Side-chain replacements in a minibinder against Spc19

The target is Spc19 from Schizosaccharomyces pombe, a subunit of the DASH complex, which helps couple kinetochores to spindle microtubules. The site is an extended, mostly helical surface, with leucines, isoleucines and aromatic residues interspersed with charged side chains.

Target sequence: MSYLDGLQQCVDSLQISIGTLSSSIDTLESGIHDFPRIKHILKVQRHFNLISEDELSARQAKFEEIVKPILSKAFQRLEDSISSLQRQEDSLKTKYELQEARLDMLKNRPATSAFSVTTESSEQLKAIIAKRQKLVYTLERYTLQLQQKRGH

The binder has 83 residues and forms two long helices joined by a loop.

Starting sequence: MEEDKKLIKELLELAILISEAILKVIREIIKENEEILKKVPGKGPEIIEKLKKAVEELKKKAEEFEKLLEENKKNAEELVKKL

In silico complex, binder last:
Amino acid sequence: MSYLDGLQQCVDSLQISIGTLSSSIDTLESGIHDFPRIKHILKVQRHFNLISEDELSARQAKFEEIVKPILSKAFQRLEDSISSLQRQEDSLKTKYELQEARLDMLKNRPATSAFSVTTESSEQLKAIIAKRQKLVYTLERYTLQLQQKRGH
Amino acid sequence: MEEDKKLIKELLELAILISEAILKVIREIIKENEEILKKVPGKGPEIIEKLKKAVEELKKKAEEFEKLLEENKKNAEELVKKL
Repeated sequence: MSYLDGLQQCVDSLQISIGTLSSSIDTLESGIHDFPRIKHILKVQRHFNLISEDELSARQAKFEEIVKPILSKAFQRLEDSISSLQRQEDSLKTKYELQEARLDMLKNRPATSAFSVTTESSEQLKAIIAKRQKLVYTLERYTLQLQQKRGH
Repeated sequence: MEEDKKLIKELLELAILISEAILKVIREIIKENEEILKKVPGKGPEIIEKLKKAVEELKKKAEEFEKLLEENKKNAEELVKKL
């Protein structure tokens, strides 16, 4: 694989990342449009006086039918985006390290800093993966809590 | 009713946290490719210009994402205060 082929792969990876971020932007724009709707539903729930048991039950069902799907969909789309970006970052780090080694071989120099760059990149990647895993776990917990709330 | 409000608050905060993590990962991707650009010849093949353009476009998208995230955070804070 030539040096120029490695750079082309980096460009392709960045274009995928741009597309993924554009999808995340669409998700945030949808959130902005959904806030007035969620606010209205929550305002009705906060009104506590003189609501019959049947009307209270209907409002709770409306919350489960309207608010929960909006939040769950946003979480899923954002989680999919972060997973895609993790794959792109992993690919770029691998391609970067390979290009660094090829440049060092062409200049007839040992890759003395290759372990240092790899170690720093590995630590940053571990931190991102740990944060993503924690967020995924937290997401799963809250989704389960919502399902339990719907069942009761 | 209080438990529903707590769950909604926690879900909004989680969505914001995930969005902040997305922005952080994007900024790291930008930084890594800027380091690549420092190591390539300043004037060279067309692919170097394509890489520069892709990095600039991702930076513009990151700025747009950050602005939308801040707007969503403000809206979420207002919603939580009214709960």

All structures and changes in binding described here are computational predictions, not experimental observations. Each variant is built on, and compared with, the current lead, which is initially the starting design. Replacements are always in the binder.

1. Ile26→Trp + Asn33→Met + Leu79→Met ranks far lower than the starting design. Beforehand, Ile26 rests against target Leu21 and Leu85, Asn33 against target Leu14, and Leu79 against target Phe35, Lys39 and Leu42. The variant cannot be placed reliably on the target, so its contacts are uninterpretable. The bulky tryptophan is a plausible culprit, but the three effects cannot be separated.

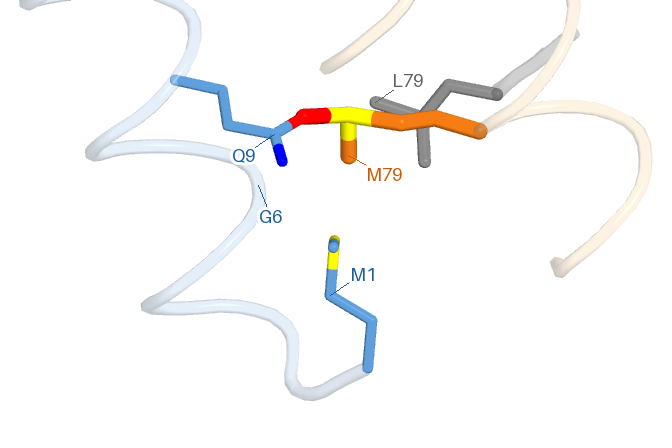
Leu79→Met with the old binder overlaid on the new pose, showing the old side chain in gray, the new one in orange, and target Met1, Gly6 and Gln9 in blue. Dashes in these pictures mark polar contacts in a single prediction; some don't hold up in repeat predictions, and the text doesn't count them.

2. With Ile22→Phe, predicted affinity falls. The isoleucine, in the binder's first helix, sits against a hydrophobic patch formed by target Leu78, Ile82 and Leu85. Phenylalanine is also hydrophobic, yet it yields no trustworthy binding arrangement, which suggests that this patch is sensitive to side-chain shape.

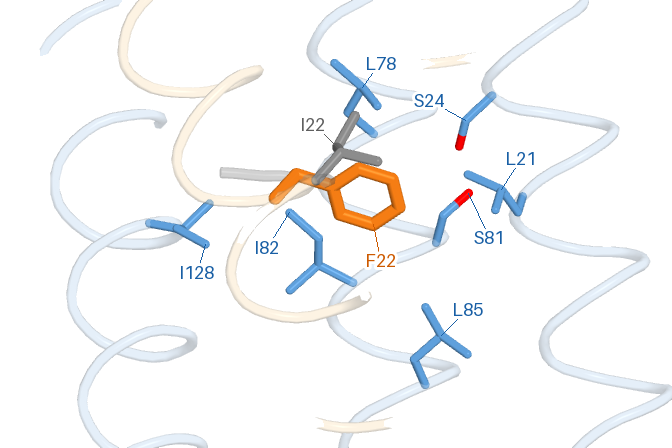
Ile22→Phe among target residues including Leu21, Leu78, Ile82 and Leu85.

3. Ile22→Leu is predicted to diminish binding sharply. Again the complex is too uncertain to show what becomes of the contacts with target Leu78, Ile82 and Leu85. Leucine matches isoleucine in size but branches one carbon farther from the backbone, so the preference here is probably for isoleucine's particular geometry. The starting design remains the current lead.

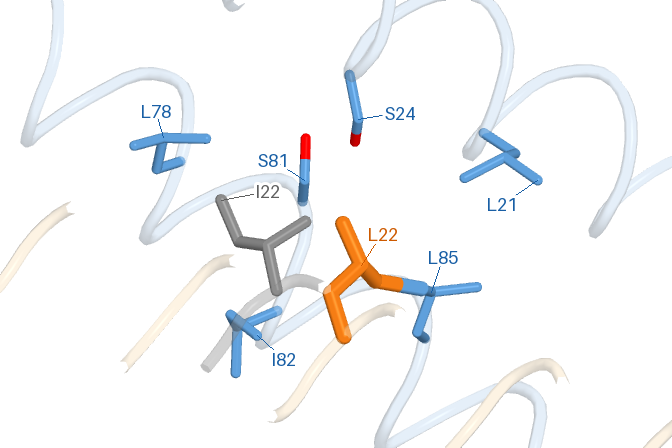
Ile22→Leu beside target Leu78, Ser81, Ile82 and Leu85.

4. Ala15→Glu ranks higher and becomes the current lead. The alanine, in the first helix, lies against target Phe75, whereas the glutamate only grazes target Leu28, Arg77 and Leu78. Binder Asn72 also loses its hydrogen bond to the backbone of target Leu28. A loose attraction to the arginine is conceivable, but no salt bridge appears, and the contacts do not explain the gain.

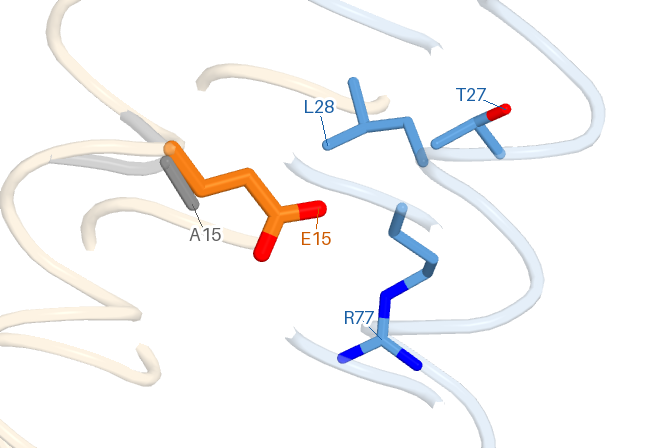
Ala15→Glu with the old binder overlaid on the new pose, near target Thr27, Leu28 and Arg77.

5. Ile47→Leu probably weakens the modelled interaction and is not kept. Near the beginning of the second helix, the isoleucine touches target Leu7 and Gln8; leucine keeps both and adds target Leu4. Contacts shift both ways along the first helix, where binder Ile18 gains target Phe75 but binder Ile22 loses target Leu85. Nothing local accounts for the likely decline.

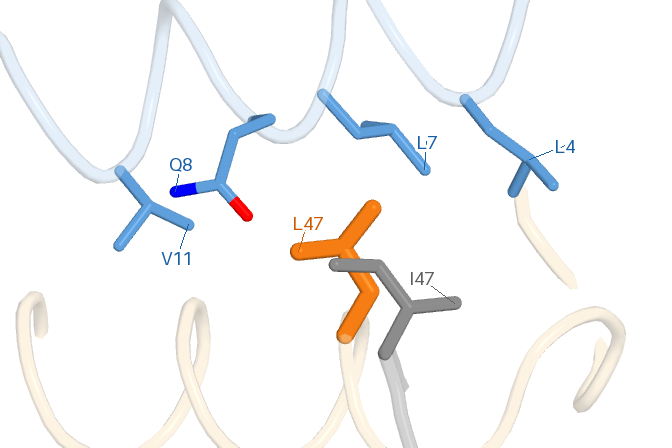
Ile47→Leu with target Leu4, Leu7, Gln8 and Val11.

6. Leu11→Ile + Leu51→Met + Asn72→Phe is expected to enhance affinity, and all three replacements join Glu15 in the current lead. Position 11 keeps target Phe75 and Leu135 and adds Ala74, while position 51 stays on target Cys10 and Val11. In the second helix, Asn72 meets target Leu28 and Ile32, and the phenylalanine extends that footprint to Gly31 and Phe35. A ring plausibly suits this spot, since glycine leaves room on a helix surface and the neighbours are nonpolar. Binder Ala76 and Leu79 also pick up target Phe35 and Ile38, respectively. Still, no single replacement can be given the credit.

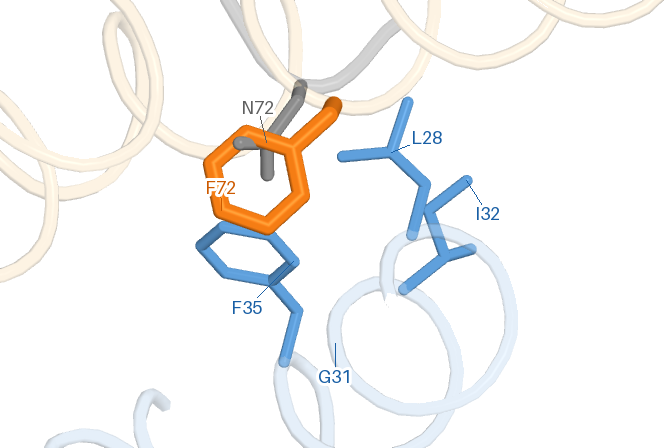
Asn72→Phe with target Leu28, Gly31, Ile32 and Phe35.

7. Leu17→Glu leaves predicted affinity about where it was, so the leucine stays. This first-helix position touches target Ile128 either way, and glutamate adds a salt bridge to target Lys131. The new ion pair may only just repay the cost of drawing two charges partly out of water.

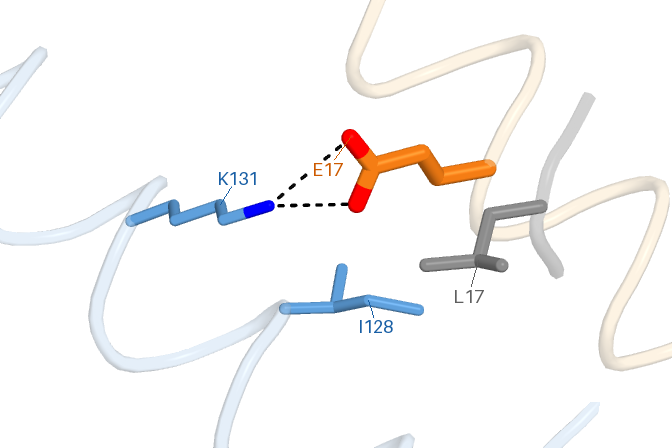
Leu17→Glu next to target Ile128 and Lys131.

8. With Glu32→Ile, the modelled interaction gets stronger, and this variant becomes the current lead. Late in the first helix, the glutamate leans on target Tyr96; isoleucine instead engages target Leu92, Lys93 and Phe115. Nearby, binder Ile29 gains target Leu85 and Glu89, and binder Asn33 gains target Leu92. The benefit may come from closer nonpolar packing, or from removing an acid that sits near target Glu89 in the starting design.

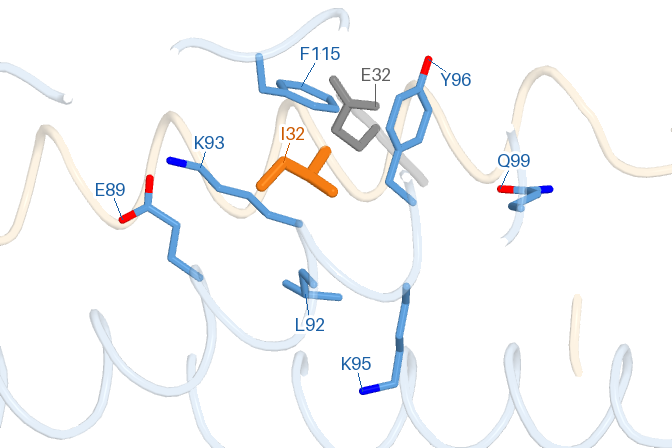
Glu32→Ile among target residues including Glu89, Leu92, Lys93, Tyr96 and Phe115.

9. Asp4→Ile + Leu12→Phe + Ile32→Thr ranks about level with the current lead and is not carried forward. Position 4 trades a salt bridge to target Arg59 and contact with Phe63 for target Tyr142. Position 12 keeps target Phe35 and adds Ile38. Threonine at 32 leaves target Leu92, Lys93 and Phe115 for Lys95. Gains and losses may cancel, or position 32 may mainly need to be uncharged.

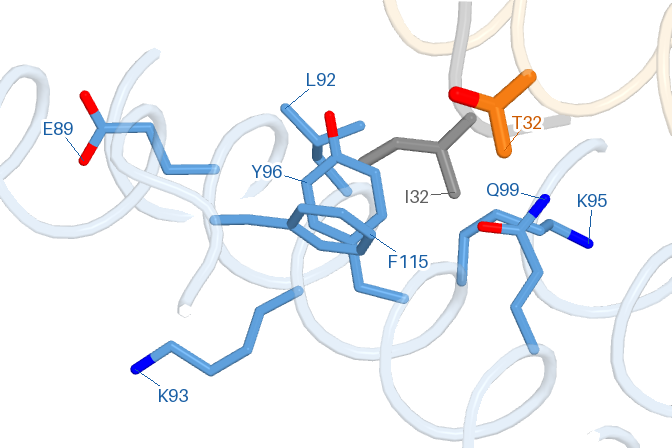
Ile32→Thr among target residues including Leu92, Lys93, Lys95 and Phe115.

10. Ile26→Phe is expected to reduce affinity. From the first helix, isoleucine bridges target Leu21 and Leu85. The ring keeps target Leu21 but loses Leu85, reaching instead to the more polar Ser17, Thr20 and Gln88. That looks like a poor exchange for a hydrophobic side chain, and it fits the earlier result with tryptophan here, although that variant carried other replacements.

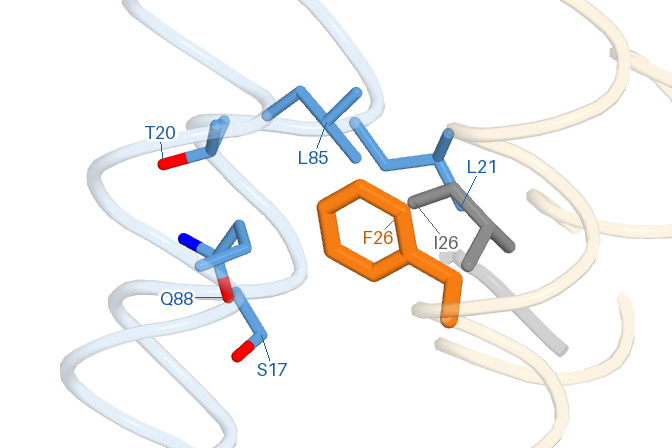
Ile26→Phe with target Ser17, Thr20, Leu21, Leu85 and Gln88.

11. For Leu14→Ile + Glu57→Lys + Phe65→Ala, predicted affinity falls. Position 14 holds on to target Phe75, Lys131 and Leu135 but loses Arg132, and position 57 touches target Ile18 with either charge. In the second helix, Phe65 covers target Leu21, Ser24, Ile25 and Leu28, of which alanine reaches only Leu21 and Ile25. Losing the ring's buried surface is a reasonable explanation, though it is not tested alone.

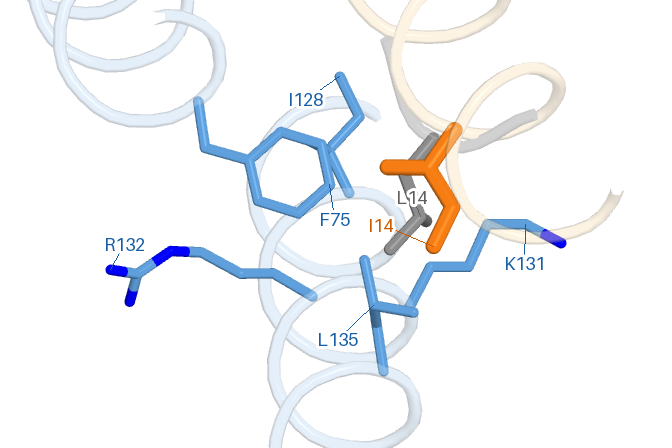
Leu14→Ile with target Phe75, Ile128, Lys131, Arg132 and Leu135.

12. Lys24→Asn ranks lower. The lysine reaches from the first helix to form a salt bridge with target Glu120 and a hydrogen bond with target Gln124. Asparagine makes no persistent contact with the target, so the likely cost is that this position no longer engages that helix at all.

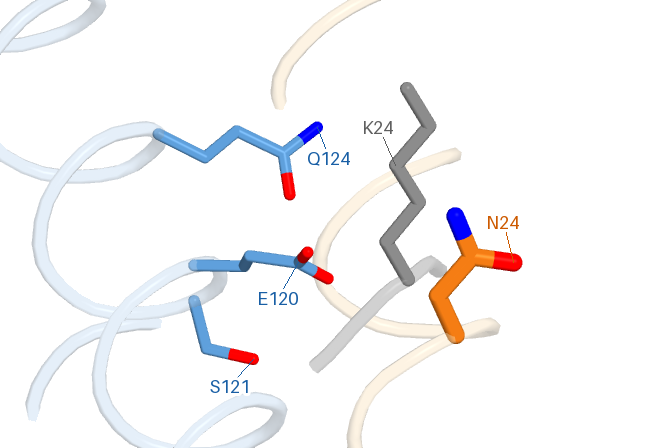
Lys24→Asn near target Glu120, Ser121 and Gln124.

13. Lys24→Leu makes little difference to predicted binding, and the current lead stands. The polar bonds to target Glu120 and Gln124 give way to packing against target Gln124 and Leu125. Set beside the asparagine result, this suggests that the charge is dispensable provided another contact takes its place.

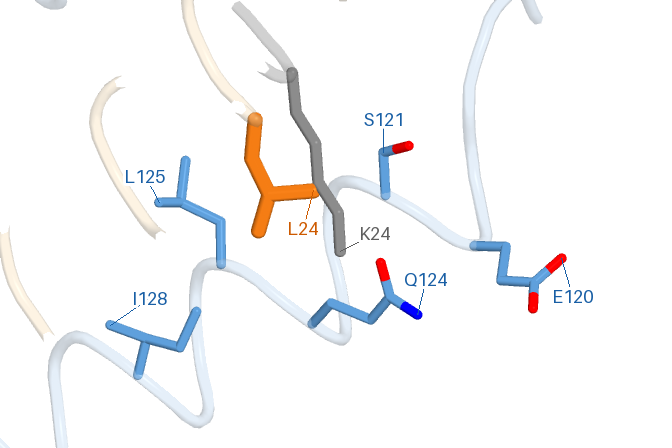
Lys24→Leu near target Glu120, Ser121, Gln124, Leu125 and Ile128.

14. With Leu14→Phe + Ile18→Met + Ala21→Tyr, the modelled interaction is essentially unchanged, and none of these first-helix replacements is kept. Position 14 exchanges target Leu135 for Ile128, while position 18 loses target Ile128 but retains Phe75, Leu78, Glu79 and Ile82. Ala21 only brushes target Ile82 and Ile128; tyrosine lies against both, reaches target Ser121 and Gln124, and hydrogen-bonds to target Gln86. The broader footprint brings no net gain, perhaps because losses elsewhere offset it.

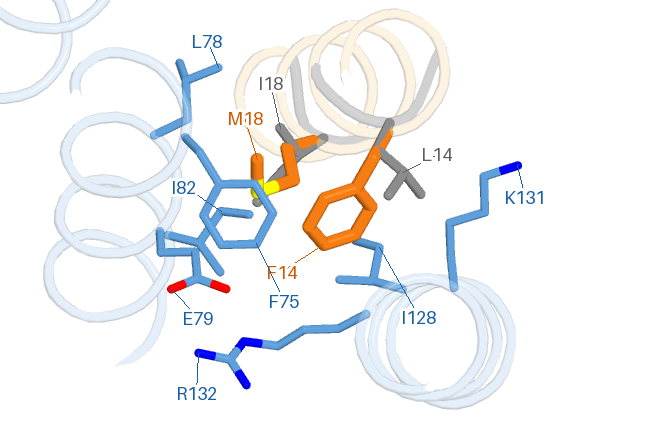
Leu14→Phe + Ile18→Met among target residues including Phe75, Leu78, Ile82, Ile128 and Lys131.

15. Val55→Ile ranks about the same, so valine stays. Both side chains touch target Leu14 from the second helix. The extra carbon finds no new partner, which may be why it matters so little.

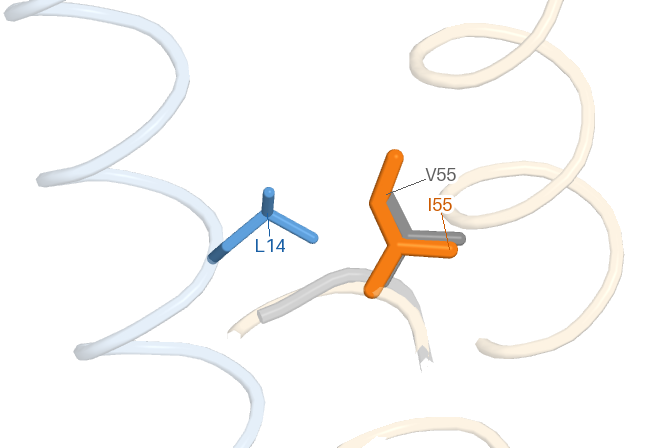
Val55→Ile beside target Leu14.

16. After Phe72→Tyr, predicted affinity holds steady, and the current lead keeps its phenylalanine. Either ring covers target Leu28, Gly31, Ile32 and Phe35. The hydroxyl makes no hydrogen bond to the target, so the shared ring appears to supply what this position contributes.

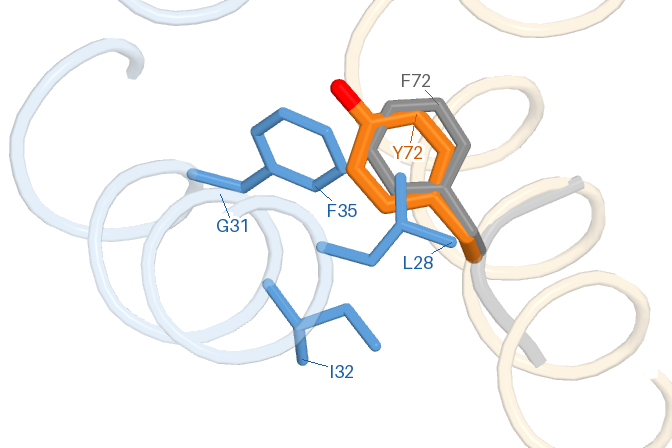
Phe72→Tyr with target Leu28, Gly31, Ile32 and Phe35.

17. Lys24→Tyr is predicted to bind about as well as the current lead and is not adopted. Tyrosine gives up lysine's polar bonds to target Glu120 and Gln124, but hydrogen-bonds to the side chain and backbone of target Ser121 and lies along Gln124, Leu125 and Ile128. As with leucine, a different grip on the same helix seems to serve comparably.

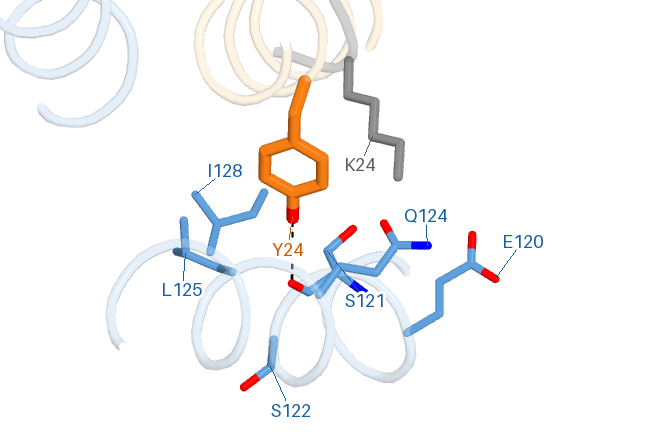
Lys24→Tyr among target residues including Glu120, Ser121, Gln124, Leu125 and Ile128.

The best design overall is variant 8, which carries Leu11→Ile + Ala15→Glu + Glu32→Ile + Leu51→Met + Asn72→Phe. It ranks far higher than the starting design, and its interface is predicted with confidence.

Final sequence: MEEDKKLIKEILELEILISEAILKVIREIIKINEEILKKVPGKGPEIIEKMKKAVEELKKKAEEFEKLLEEFKKNAEELVKKL

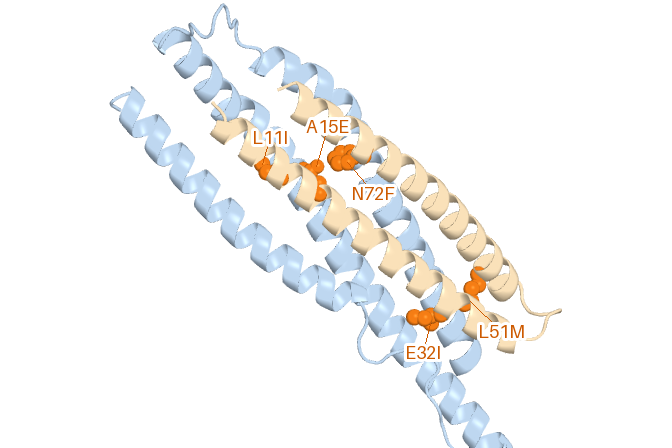
The whole final complex, with the target in pale blue, the binder in pale orange, and side chains that differ from the start as orange spheres.

The predictions favor a binder with a long, largely hydrophobic face on each helix. On the first, Leu7, Ile8, Ile11, Leu14 and Ile18 cover a surface that includes target Phe63, Leu71, Phe75 and Leu135. Isoleucine is the preferred residue among those tried at binder positions 22 and 26, which together face target Leu21, Leu78, Ile82 and Leu85. Position 32 does better with isoleucine than glutamate, beside target Leu92 and Phe115. Position 15 prefers glutamate to alanine, for unclear reasons, and position 24 accepts lysine, leucine or tyrosine, each of which reaches the helix around target Gln124.

On the binder's second helix, Ile47, Met51, Leu58, Phe65, Leu68, Phe72 and Leu79 follow the target from Leu7 to Lys39. The favored designs have rings at 65 and 72, with phenylalanine or tyrosine serving at 72, although the evidence for needing either ring comes from combined replacements.

The predictions argue against aromatic bulk at binder positions 22 and 26, leucine at 22 and probably at 47, and a side chain at 24 that loses touch with the target. They also give little reason to pursue an extra salt bridge or hydrogen bond for its own sake, since the variants adding one at positions 17 and 21 rank no higher.